# Antibody swaps against a PqqD family protein

The target is a PqqD family protein from Actinomycetes.

Target sequence: MSEEPTIRLRPGAVSWREAEGEVIALDLGTSDYLGVNATGAALWTRIAEGSTEAELVGVLQAQFDVSADRAAADVAAFVGDLRTRGLLET

Starting antibody Fv, with heavy (HC) and light (LC) chains each numbered sequentially: VH: QVQLLQGGAGLLKPSETLSLTCAVYGGSIRDMIVSWIRQPPGKGLEWIGEINNSERTNYNPSLESRISISVDTSKNQVFLRVRFVTAADTAVYFCSGIGSPEDSGEPEEIWGQGTMVTVSS VL: DIVMTQSPLSLPVTPGEPASISCRSSQSLRKILGYSALVWYLQKPGQAPHLLIYLASIRASGVPGRFSGSGSGTDFTLKISRVEVEDVGVYYCMQSRQRPHTFGQGTKLEIK

This is the structural model for those sequences.
Amino acid sequence: MSEEPTIRLRPGAVSWREAEGEVIALDLGTSDYLGVNATGAALWTRIAEGSTEAELVGVLQAQFDVSADRAAADVAAFVGDLRTRGLLET
Amino acid sequence: QVQLLQGGAGLLKPSETLSLTCAVYGGSIRDMIVSWIRQPPGKGLEWIGEINNSERTNYNPSLESRISISVDTSKNQVFLRVRFVTAADTAVYFCSGIGSPEDSGEPEEIWGQGTMVTVSS
Amino acid sequence: DIVMTQSPLSLPVTPGEPASISCRSSQSLRKILGYSALVWYLQKPGQAPHLLIYLASIRASGVPGRFSGSGSGTDFTLKISRVEVEDVGVYYCMQSRQRPHTFGQGTKLEIK
């Protein structure tokens, strides 16, 4: 049985675009801009489509040659930040 | 596609309250930030303020004491009120919206047609 | 408030020639990943402004490729590689780095 929830951006939460491997987002509920570097942008684009934490870890390992432990920590921090900002579907 | 259509009274006397509407068609105000901008005849543009999709407002400090921006989500409309108008408030008033009507989240900016407001001297 | 200064304020151009408009801010507009919160608008006669360029250099959807934006920090330029008659109007830069958002004075581009 799967224990991995789907992580997805909340509809209407942000207006965003990808530019040169990075993401620039406008939080439509706070009027604040977010900048997301290349590492975070790789996660962001997958989260926009819906993804699991395990898939996100795999994305970092495949694209950035980092250890599994480092990738898991980075994913947890990134997802945690998005959740704190209220940008994720609940 | 998304359109912003403006309405409201255009001729006022000093000390009256200006009331303008901005109606959103082909999209939802829940998916955008709506701003008000004005342009006195023959002059440049002045940002008045904005309301985001959490109904939070940011106002130009120069006007803050006299203005309010509000939304009626059931009518898909945003409102601007400017109290105690003077001749200095004579301008074309525009609403503009920024947000994404698509799942991609890519930004789109649309402007209303403008409403001429004249305050007699 | 951030003061935005445009030059020139009047720009007569012959169709087919290039045009360049300068915009300078009183403080840095860098905000996100080194991008500058600088927008260019064109207001054609009798119309509302419409977006040309955002984040200093990103062309909005539907804007012809002859328009380009460059610069960062405090100095910005809008270029039109070959002016067409339909480009007539007033060009404004605007900063969205902080509230209140503020505009330059405008540059009137006209056919000489």
């Amino acid at each position: 049985m799967s224990e991995e929830p789907t992580i997805r951006l909340r509809p209407g939460a942000v207006s965003w675009r990808e530019a040169e491997g990075e993401v620039i987002a406008l939080d439509l509920g706070t009027s604040d801009y977010l900048g997301v570097n290349a590492t975070g942008a790789a996660l962001w684009t997958r989260i926009a489509e819906g993804s699991t934490e395990a898939e996100l870890v795999g994305v970092l390992q495949a694209q950035f040659d980092v250890s599994a432990d480092r990738a898991a920590a980075d994913v947890a921090a990134f997802v945690g930040d998005l959740r704190t900002r209220g940008l994720l579907e609940t | 596609q998304v359109q912003l259509l403006q309405g409201g009274a255009g001729l006022l006397k000093p000390s009256e309250t200006l009331s303008l509407t901005c109606a959103v068609y082909g999209g939802s105000i829940r998916d955008m930030i709506v701003s008000w901008i004005r342009q006195p005849p023959g002059k440049g543009l002045e940002w008045i303020g904005e309301i985001n999709n959490s109904e939070r407002t940011n106002y130009n400090p120069s006007l803050e004491s006299r203005i309010s921006i509000s939304v009626d989500t059931s009518k898909n409309q945003v409102f601007l009120r400017v109290r105690f108008v003077t001749a200095a408030d004579t301008a074309v008033y525009f609403c503009s919206g920024i947000g994404s009507p698509e799942d991609s989240g890519e930004p789109e900016e649309i402007w209303g047609q403008g409403t001429m407001v004249t305050v007699s001297s | 408030d951030i003061v935005m200064t445009q030059s020139p304020l009047s720009l007569p151009v012959t169709p087919g020639e290039p045009a360049s408009i300068s915009c300078r801010s009183s403080q840095s507009l860098r905000k996100i990943l080194g991008y500058s919160a600088l927008v260019w608008y064109l207001q054609k006669p009798g119309q509302a402004p419409h977006l040309l360029i955002y984040l200093a250099s990103i062309r909005a959807s539907g804007v012809p490729g002859r328009f380009s934006g460059s610069g960062s920090g405090t100095d910005f330029t809008l270029k039109i590689s070959r002016v067409e008659v339909e480009d007539v109007g007033v060009y404004y830069c605007m900063q969205s780095r902080q509230r209140p958002h503020t505009f330059g004075q405008g540059t009137k581009l006209e056919i000489k």

All structures and binding outcomes here are computed predictions, untested by experiment.

## 1. What do LC Y35V and LC I58L do to the starting design?

Computed binding goes down, so the start remains the parent. LC Tyr35 in CDR-L1 originally rests against target Ile24, and LC Ile58 in CDR-L2 against target Arg17. The mutant cannot be placed reliably, so its contacts offer no explanation.

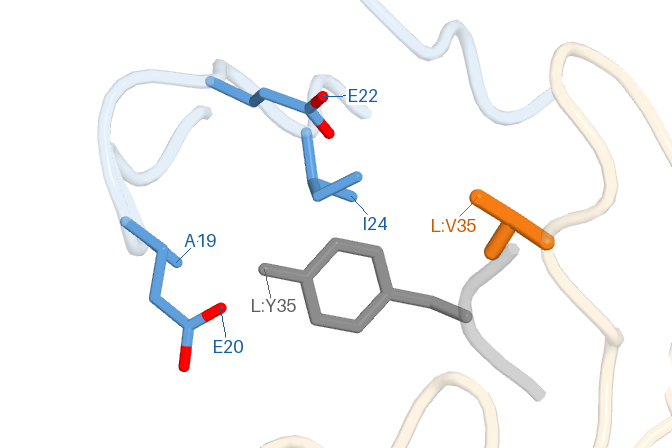
LC Y35V near target Glu22 and Ile24, with the old side chain gray, the new one orange and target residues blue. Throughout, dashed lines are the polar contacts of just the one model drawn; the discussion ignores those that don't recur across predictions.

## 2. How do HC G105Y and LC I58F fare?

Computed binding goes up sharply, and this mutant becomes the parent. LC Phe58 keeps target Arg17 and adds Ala19, plausibly because a ring covers more of that strand. In CDR-H3, HC Gly105 had a backbone hydrogen bond with target Trp16, whereas the tyrosine only grazes target Ser15 and Trp16 in this model. Neither swap can be credited alone.

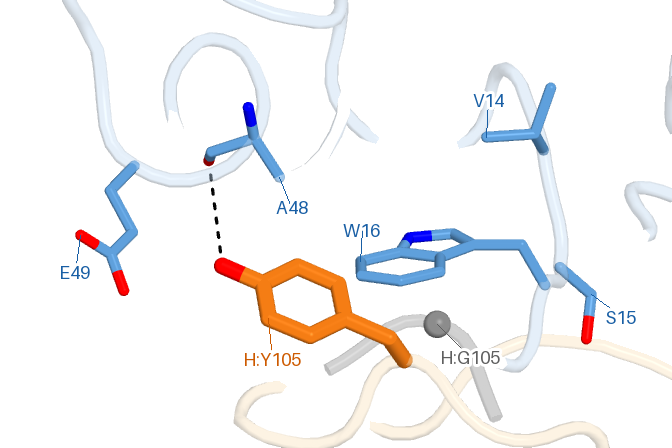
HC G105Y beside target Ser15, Trp16 and Ala48.

## 3. What about HC N52T and HC N53S in CDR-H2?

The pair is predicted to strengthen binding and is carried forward. HC Thr52 loses asparagine's hydrogen bond to target Ser31 but gains packing against Thr30. HC Ser53 trades a bond to the target's Gly12 backbone for one to Leu28. Both still bond to target Gly29, suggesting that short side chains fit this loop well.

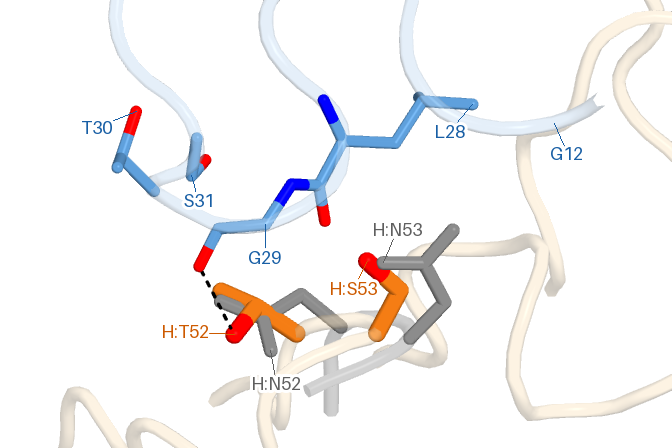
HC N52T and N53S along the target's Leu28 to Ser31.

## 4. What follows from HC Y105G with LC S96D?

Computed binding holds level, and the parent stays. In this parent's model, HC Tyr105 lies against target Trp16 and Ala48; glycine keeps only the backbone bond to Trp16. LC Asp96 in CDR-L3 adds a hydrogen bond to target Tyr33, which may offset the loss.

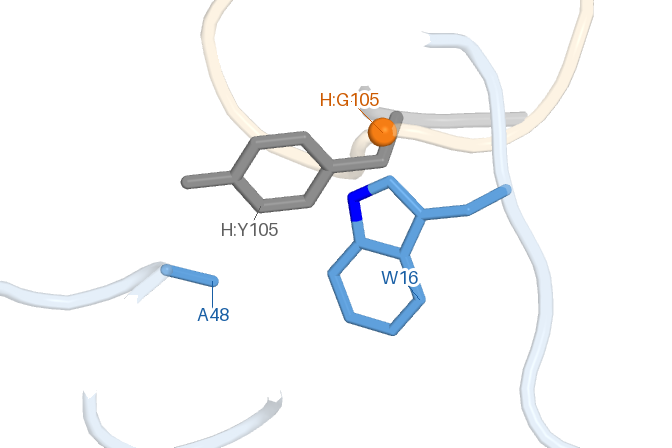
HC Y105G beside target Trp16 and Ala48.

## 5. How does the parent respond to HC D31E and HC P107L?

This mutant is expected to be a stronger binder and takes over as parent. HC Glu31 in CDR-H1 meets target Gly12 as aspartate did, while HC Leu107 brushes target Leu26 as well as Ser15. HC Ser100 gains a hydrogen bond to target Ser15, but HC Glu106 loses its salt bridge to target Arg17. These mixed changes do not clearly explain the gain.

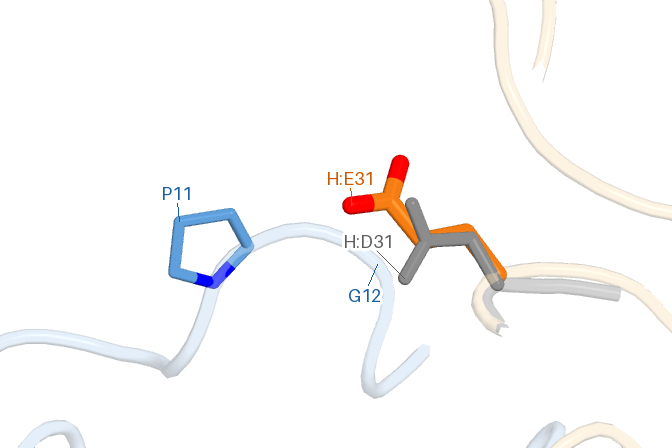
HC D31E near target Pro11 and Gly12.

## 6. What happens with HC S53I and LC L33D?

They are predicted to weaken binding greatly and are dropped. HC Ile53 lacks the hydroxyl that bonded to the backbone of target Leu28 and Gly29. LC Asp33 bonds to target Gly35 but gives up leucine's packing there and on Glu22, whose negative charge may repel it.

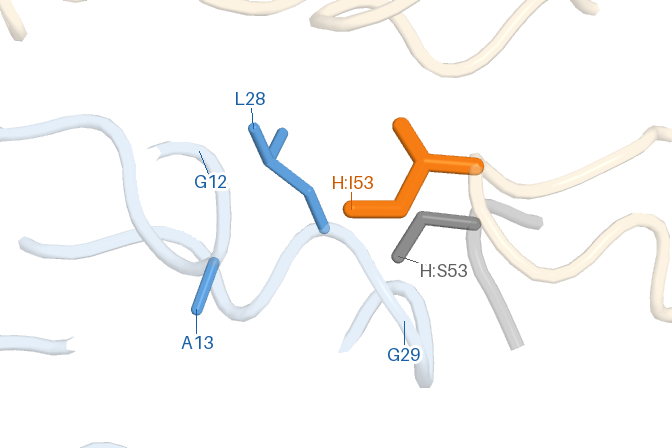
HC S53I among target Gly12, Leu28 and Gly29.

## 7. And HC S53V with LC L55M?

Computed binding goes down, leaving the parent in place. HC Val53 also forfeits serine's side-chain bonds, and its branching may crowd the target loop. In CDR-L2, LC Met55 keeps leucine's contact with target Tyr33 but loses Ile24.

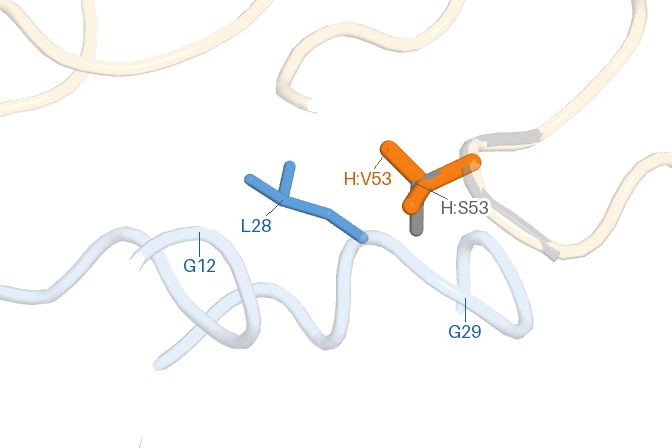
HC S53V near target Gly12, Leu28 and Gly29.

## 8. What do HC Y105V and LC K31W bring?

The mutant is expected to be a much weaker binder and is set aside. HC Val105 still touches target Trp16 but loses the backbone bond to it, along with the Ala48 contacts. Glycine kept that bond, so it may matter more than bulk. LC Trp31 packs against target Tyr33, which lysine only skimmed, yet could share the blame.

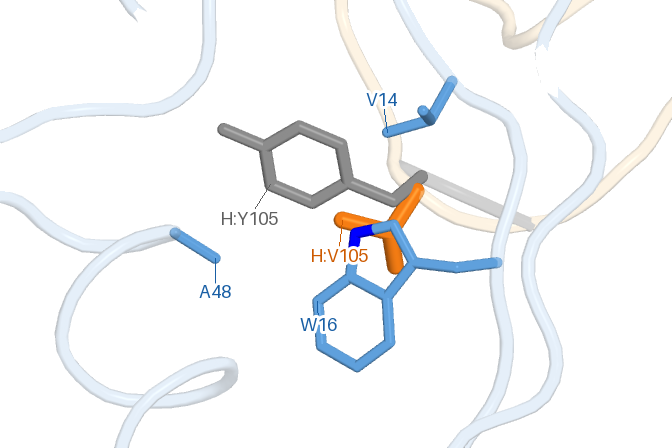
HC Y105V beside target Val14, Trp16 and Ala48.

## 9. How do HC I33R and LC L33Y fare?

They are predicted to impair binding severely, so the parent stands. HC Arg33 in CDR-H1 bonds to target Ser31 but abandons isoleucine's packing on Leu26 and Leu28, a greasy patch that probably suits a charge poorly. LC Tyr33 adds bonds to the backbone of target Val36 and Asn37 without rescuing the pair.

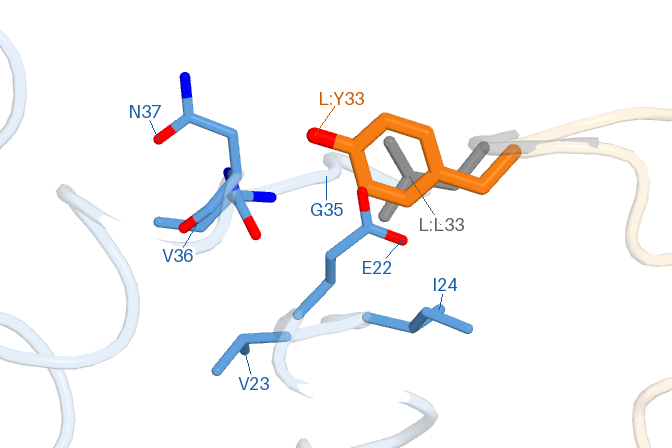
LC L33Y near target Glu22, Gly35, Val36 and Asn37.

## 10. What about HC I98P and HC L107V in CDR-H3?

Computed binding goes down steeply, and neither is kept. HC Pro98 loses isoleucine's light touch on target Leu26 and Leu28, and HC Val107 now meets target Tyr33. The antibody shifts, and HC Ile33 leaves both target leucines. Proline's rigid backbone may be reshaping the loop.

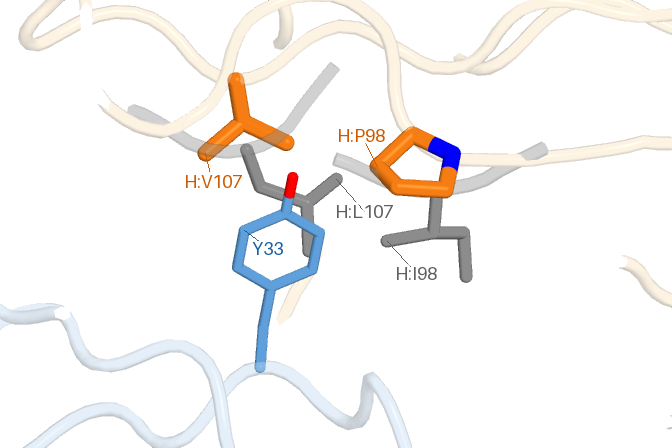
HC L107V and I98P with target Tyr33, the old binder overlaid on the new pose.

## 11. What comes of HC S53A and LC I32V?

Predicted binding is essentially unchanged, and the parent is retained. HC Ala53 keeps the packing and backbone bond with target Leu28 without a hydroxyl, hinting that smallness matters most here. LC Val32 stays on target Tyr33 and Leu34 while exchanging Gly35 for Ile24.

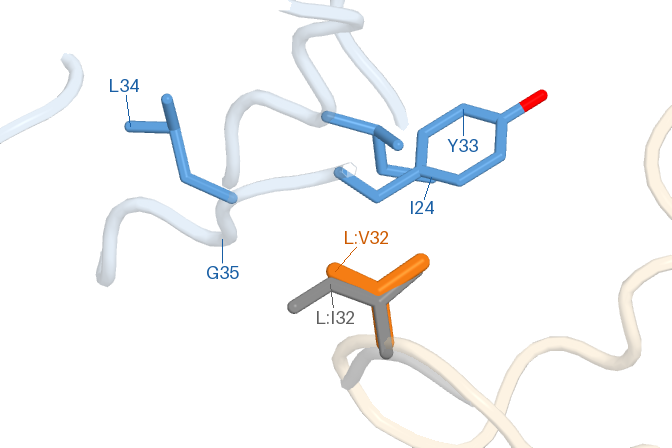
LC I32V among target Ile24, Tyr33, Leu34 and Gly35.

## 12. What happens with HC Y105W and LC F58M?

Computed binding stays about the same, so the parent continues. HC Trp105 preserves the backbone bond to target Trp16 and reaches Leu9 and Pro11 instead of Ala48. LC Met58 holds target Arg17 but loses Ala19 and Ile24. Gains and losses may cancel.

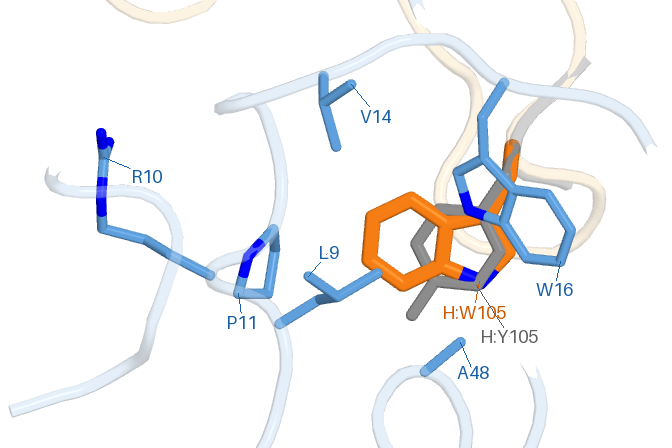
HC Y105W near target Leu9, Pro11, Trp16 and Ala48.

## 13. And LC I32V with LC Y35R?

The mutant is expected to bind about as well as the parent and is not adopted. LC Arg35 keeps tyrosine's contact with target Ile24 and replaces Ala19 packing with a salt bridge to Glu20. LC Val32 gains target Ile24 but releases Leu34 and Gly35, apparently an even trade overall.

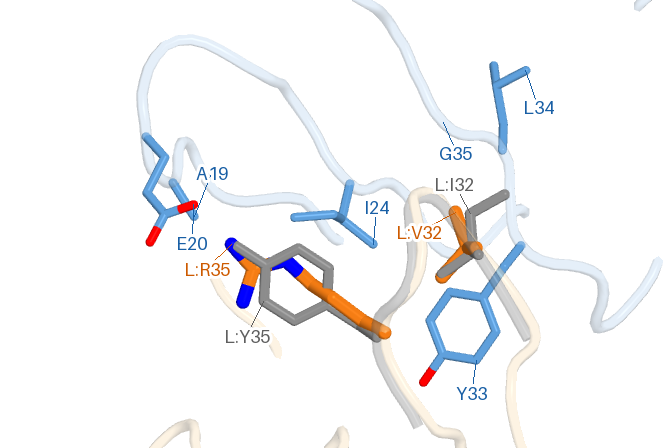
LC I32V and Y35R near target Glu20, Ile24 and Tyr33.

## 14. What do HC M32F and HC T52Q do?

These swaps are predicted to weaken binding greatly and are discarded. HC Phe32 loses methionine's faint contact with target Leu28. HC Gln52 bonds to target Thr30 and Ser31 instead of Gly29. The added bulk may displace neighbors: HC Ile33 leaves target Leu26, HC Glu50 loses its bond to target Ser31, and HC Ser53 stops packing against target Leu28.

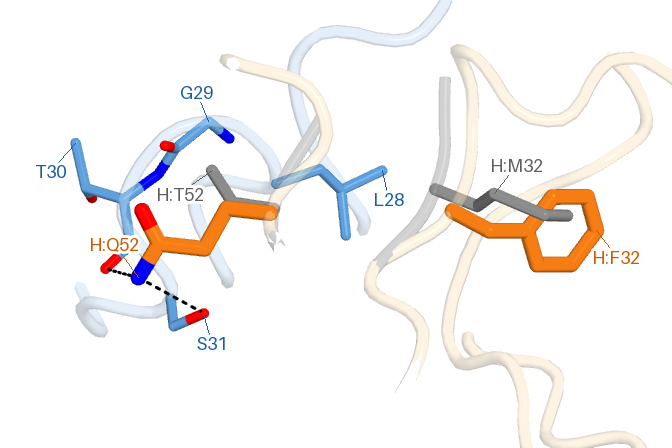
HC T52Q and M32F along the target's Leu28 to Ser31.

## 15. How does the parent respond to HC E31Y and HC E50L?

Computed binding goes down, and both are left behind. HC Tyr31 covers target Pro11 as well as Gly12, but HC Leu50 cannot make glutamate's hydrogen bond to target Ser31. LC Arg99 also loses its bond to that serine's backbone, so a disrupted polar cluster is a plausible cause.

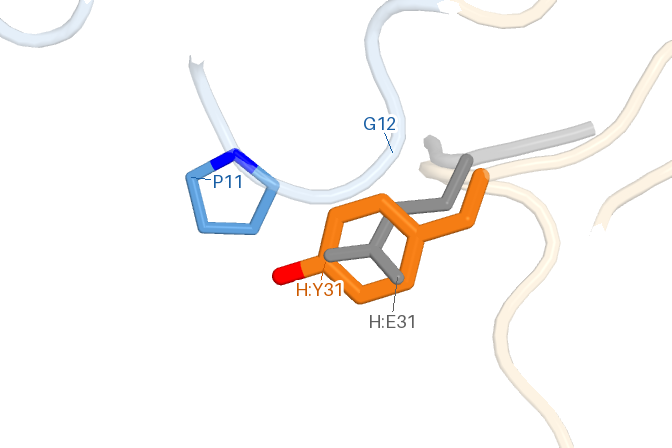
HC E31Y beside target Pro11 and Gly12.

## 16. What follows from HC S53N with HC S100A?

This is expected to be a weaker binder, so the parent remains. HC Asn53 regains its bond to target Gly12 at the cost of serine's side-chain bond to Leu28. HC Ala100 touches target Ser15 without bonding to it, and HC Gly99 loses its bond there too. New backbone bonds to Ser15 apparently do not compensate.

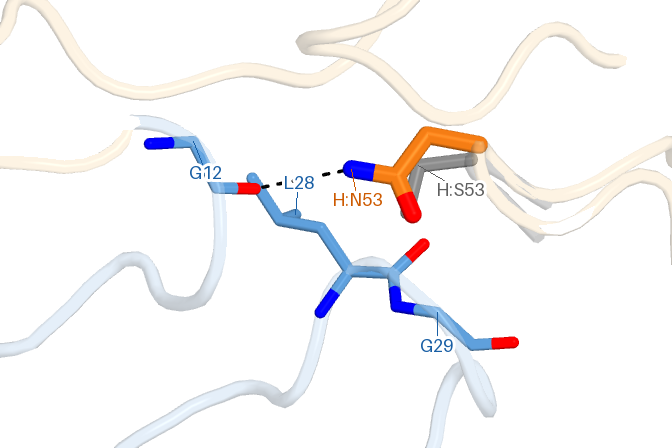
HC S53N among target Gly12, Leu28 and Gly29.

## 17. What about HC R56S and LC R99H?

Computed binding hardly moves, and the parent is kept. HC Ser56 gives up arginine's packing on target Thr30 and just grazes Gly29. LC His99 loses the hydrogen bonds to target Ser31. Both arginines therefore seem dispensable.

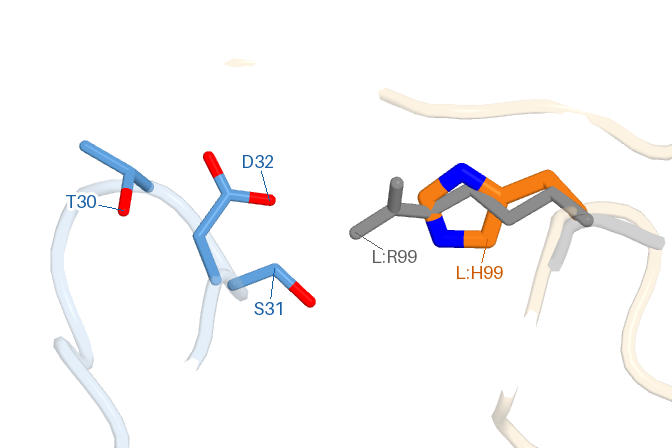
LC R99H near target Thr30, Ser31 and Asp32.

## 18. How do HC S100D and LC F58Y fare?

The pair is predicted to impair binding and is not taken up. HC Asp100 loses serine's bond to target Ser15 and finds no lasting partner. LC Tyr58 keeps target Arg17 but leaves Ala19 and Ile24, perhaps because a hydroxyl suits that nonpolar spot poorly.

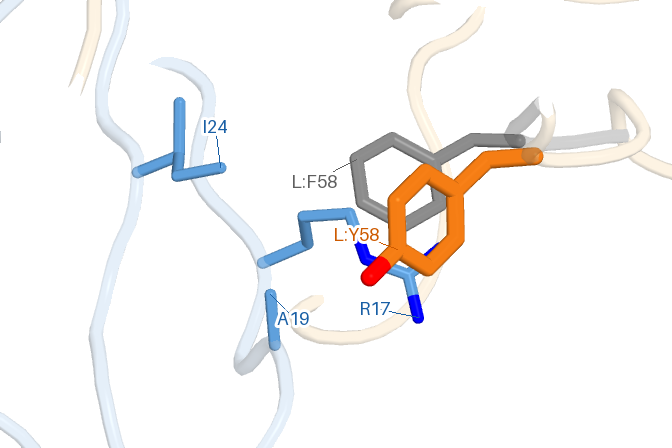
LC F58Y beside target Arg17, Ala19 and Ile24.

## What does this target want from a binder?

The best design comes from mutant 5 and is expected to be a much stronger binder than the start, with a confidently modelled interface. It carries HC D31E, N52T, N53S, G105Y and P107L, plus LC I58F.

Final sequence: VH: QVQLLQGGAGLLKPSETLSLTCAVYGGSIREMIVSWIRQPPGKGLEWIGEITSSERTNYNPSLESRISISVDTSKNQVFLRVRFVTAADTAVYFCSGIGSPEDSYELEEIWGQGTMVTVSS VL: DIVMTQSPLSLPVTPGEPASISCRSSQSLRKILGYSALVWYLQKPGQAPHLLIYLASFRASGVPGRFSGSGSGTDFTLKISRVEVEDVGVYYCMQSRQRPHTFGQGTKLEIK

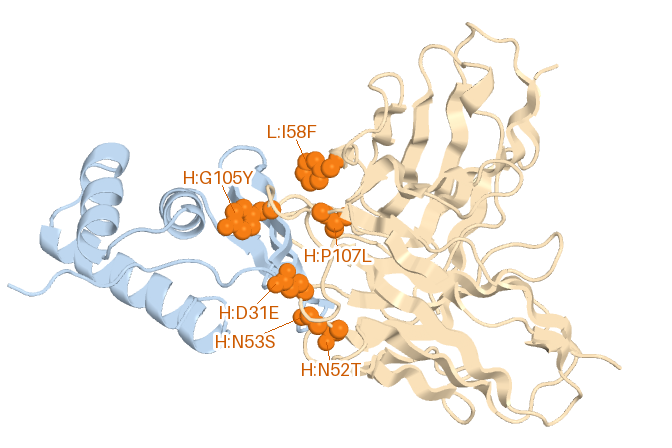
The final complex, with the target pale blue, the binder pale orange and side chains that differ from the start as orange spheres.

Because the swaps come in pairs, preferences at single positions are inferences. Around the target's Leu26 to Ser31, the predictions favor hydrophobic HC Ile33, a hydrogen-bond acceptor such as HC Glu50, compact HC Thr52, and serine or alanine at HC 53. Along target Ser15 and Trp16, they favor the hydroxyl of HC Ser100 and an HC 105 residue that can keep the backbone bond, as tyrosine, tryptophan and glycine do.

Across target Arg17, Ile24 and Tyr33 to Gly35, they favor nonpolar side chains at LC 32, 33, 55 and 58, and a long or aromatic one at LC 35. They disfavor mutants with arginine at HC 33, aspartate at LC 33, beta-branching at HC 53 or 105, proline at HC 98, or extra bulk at HC 32 and 52.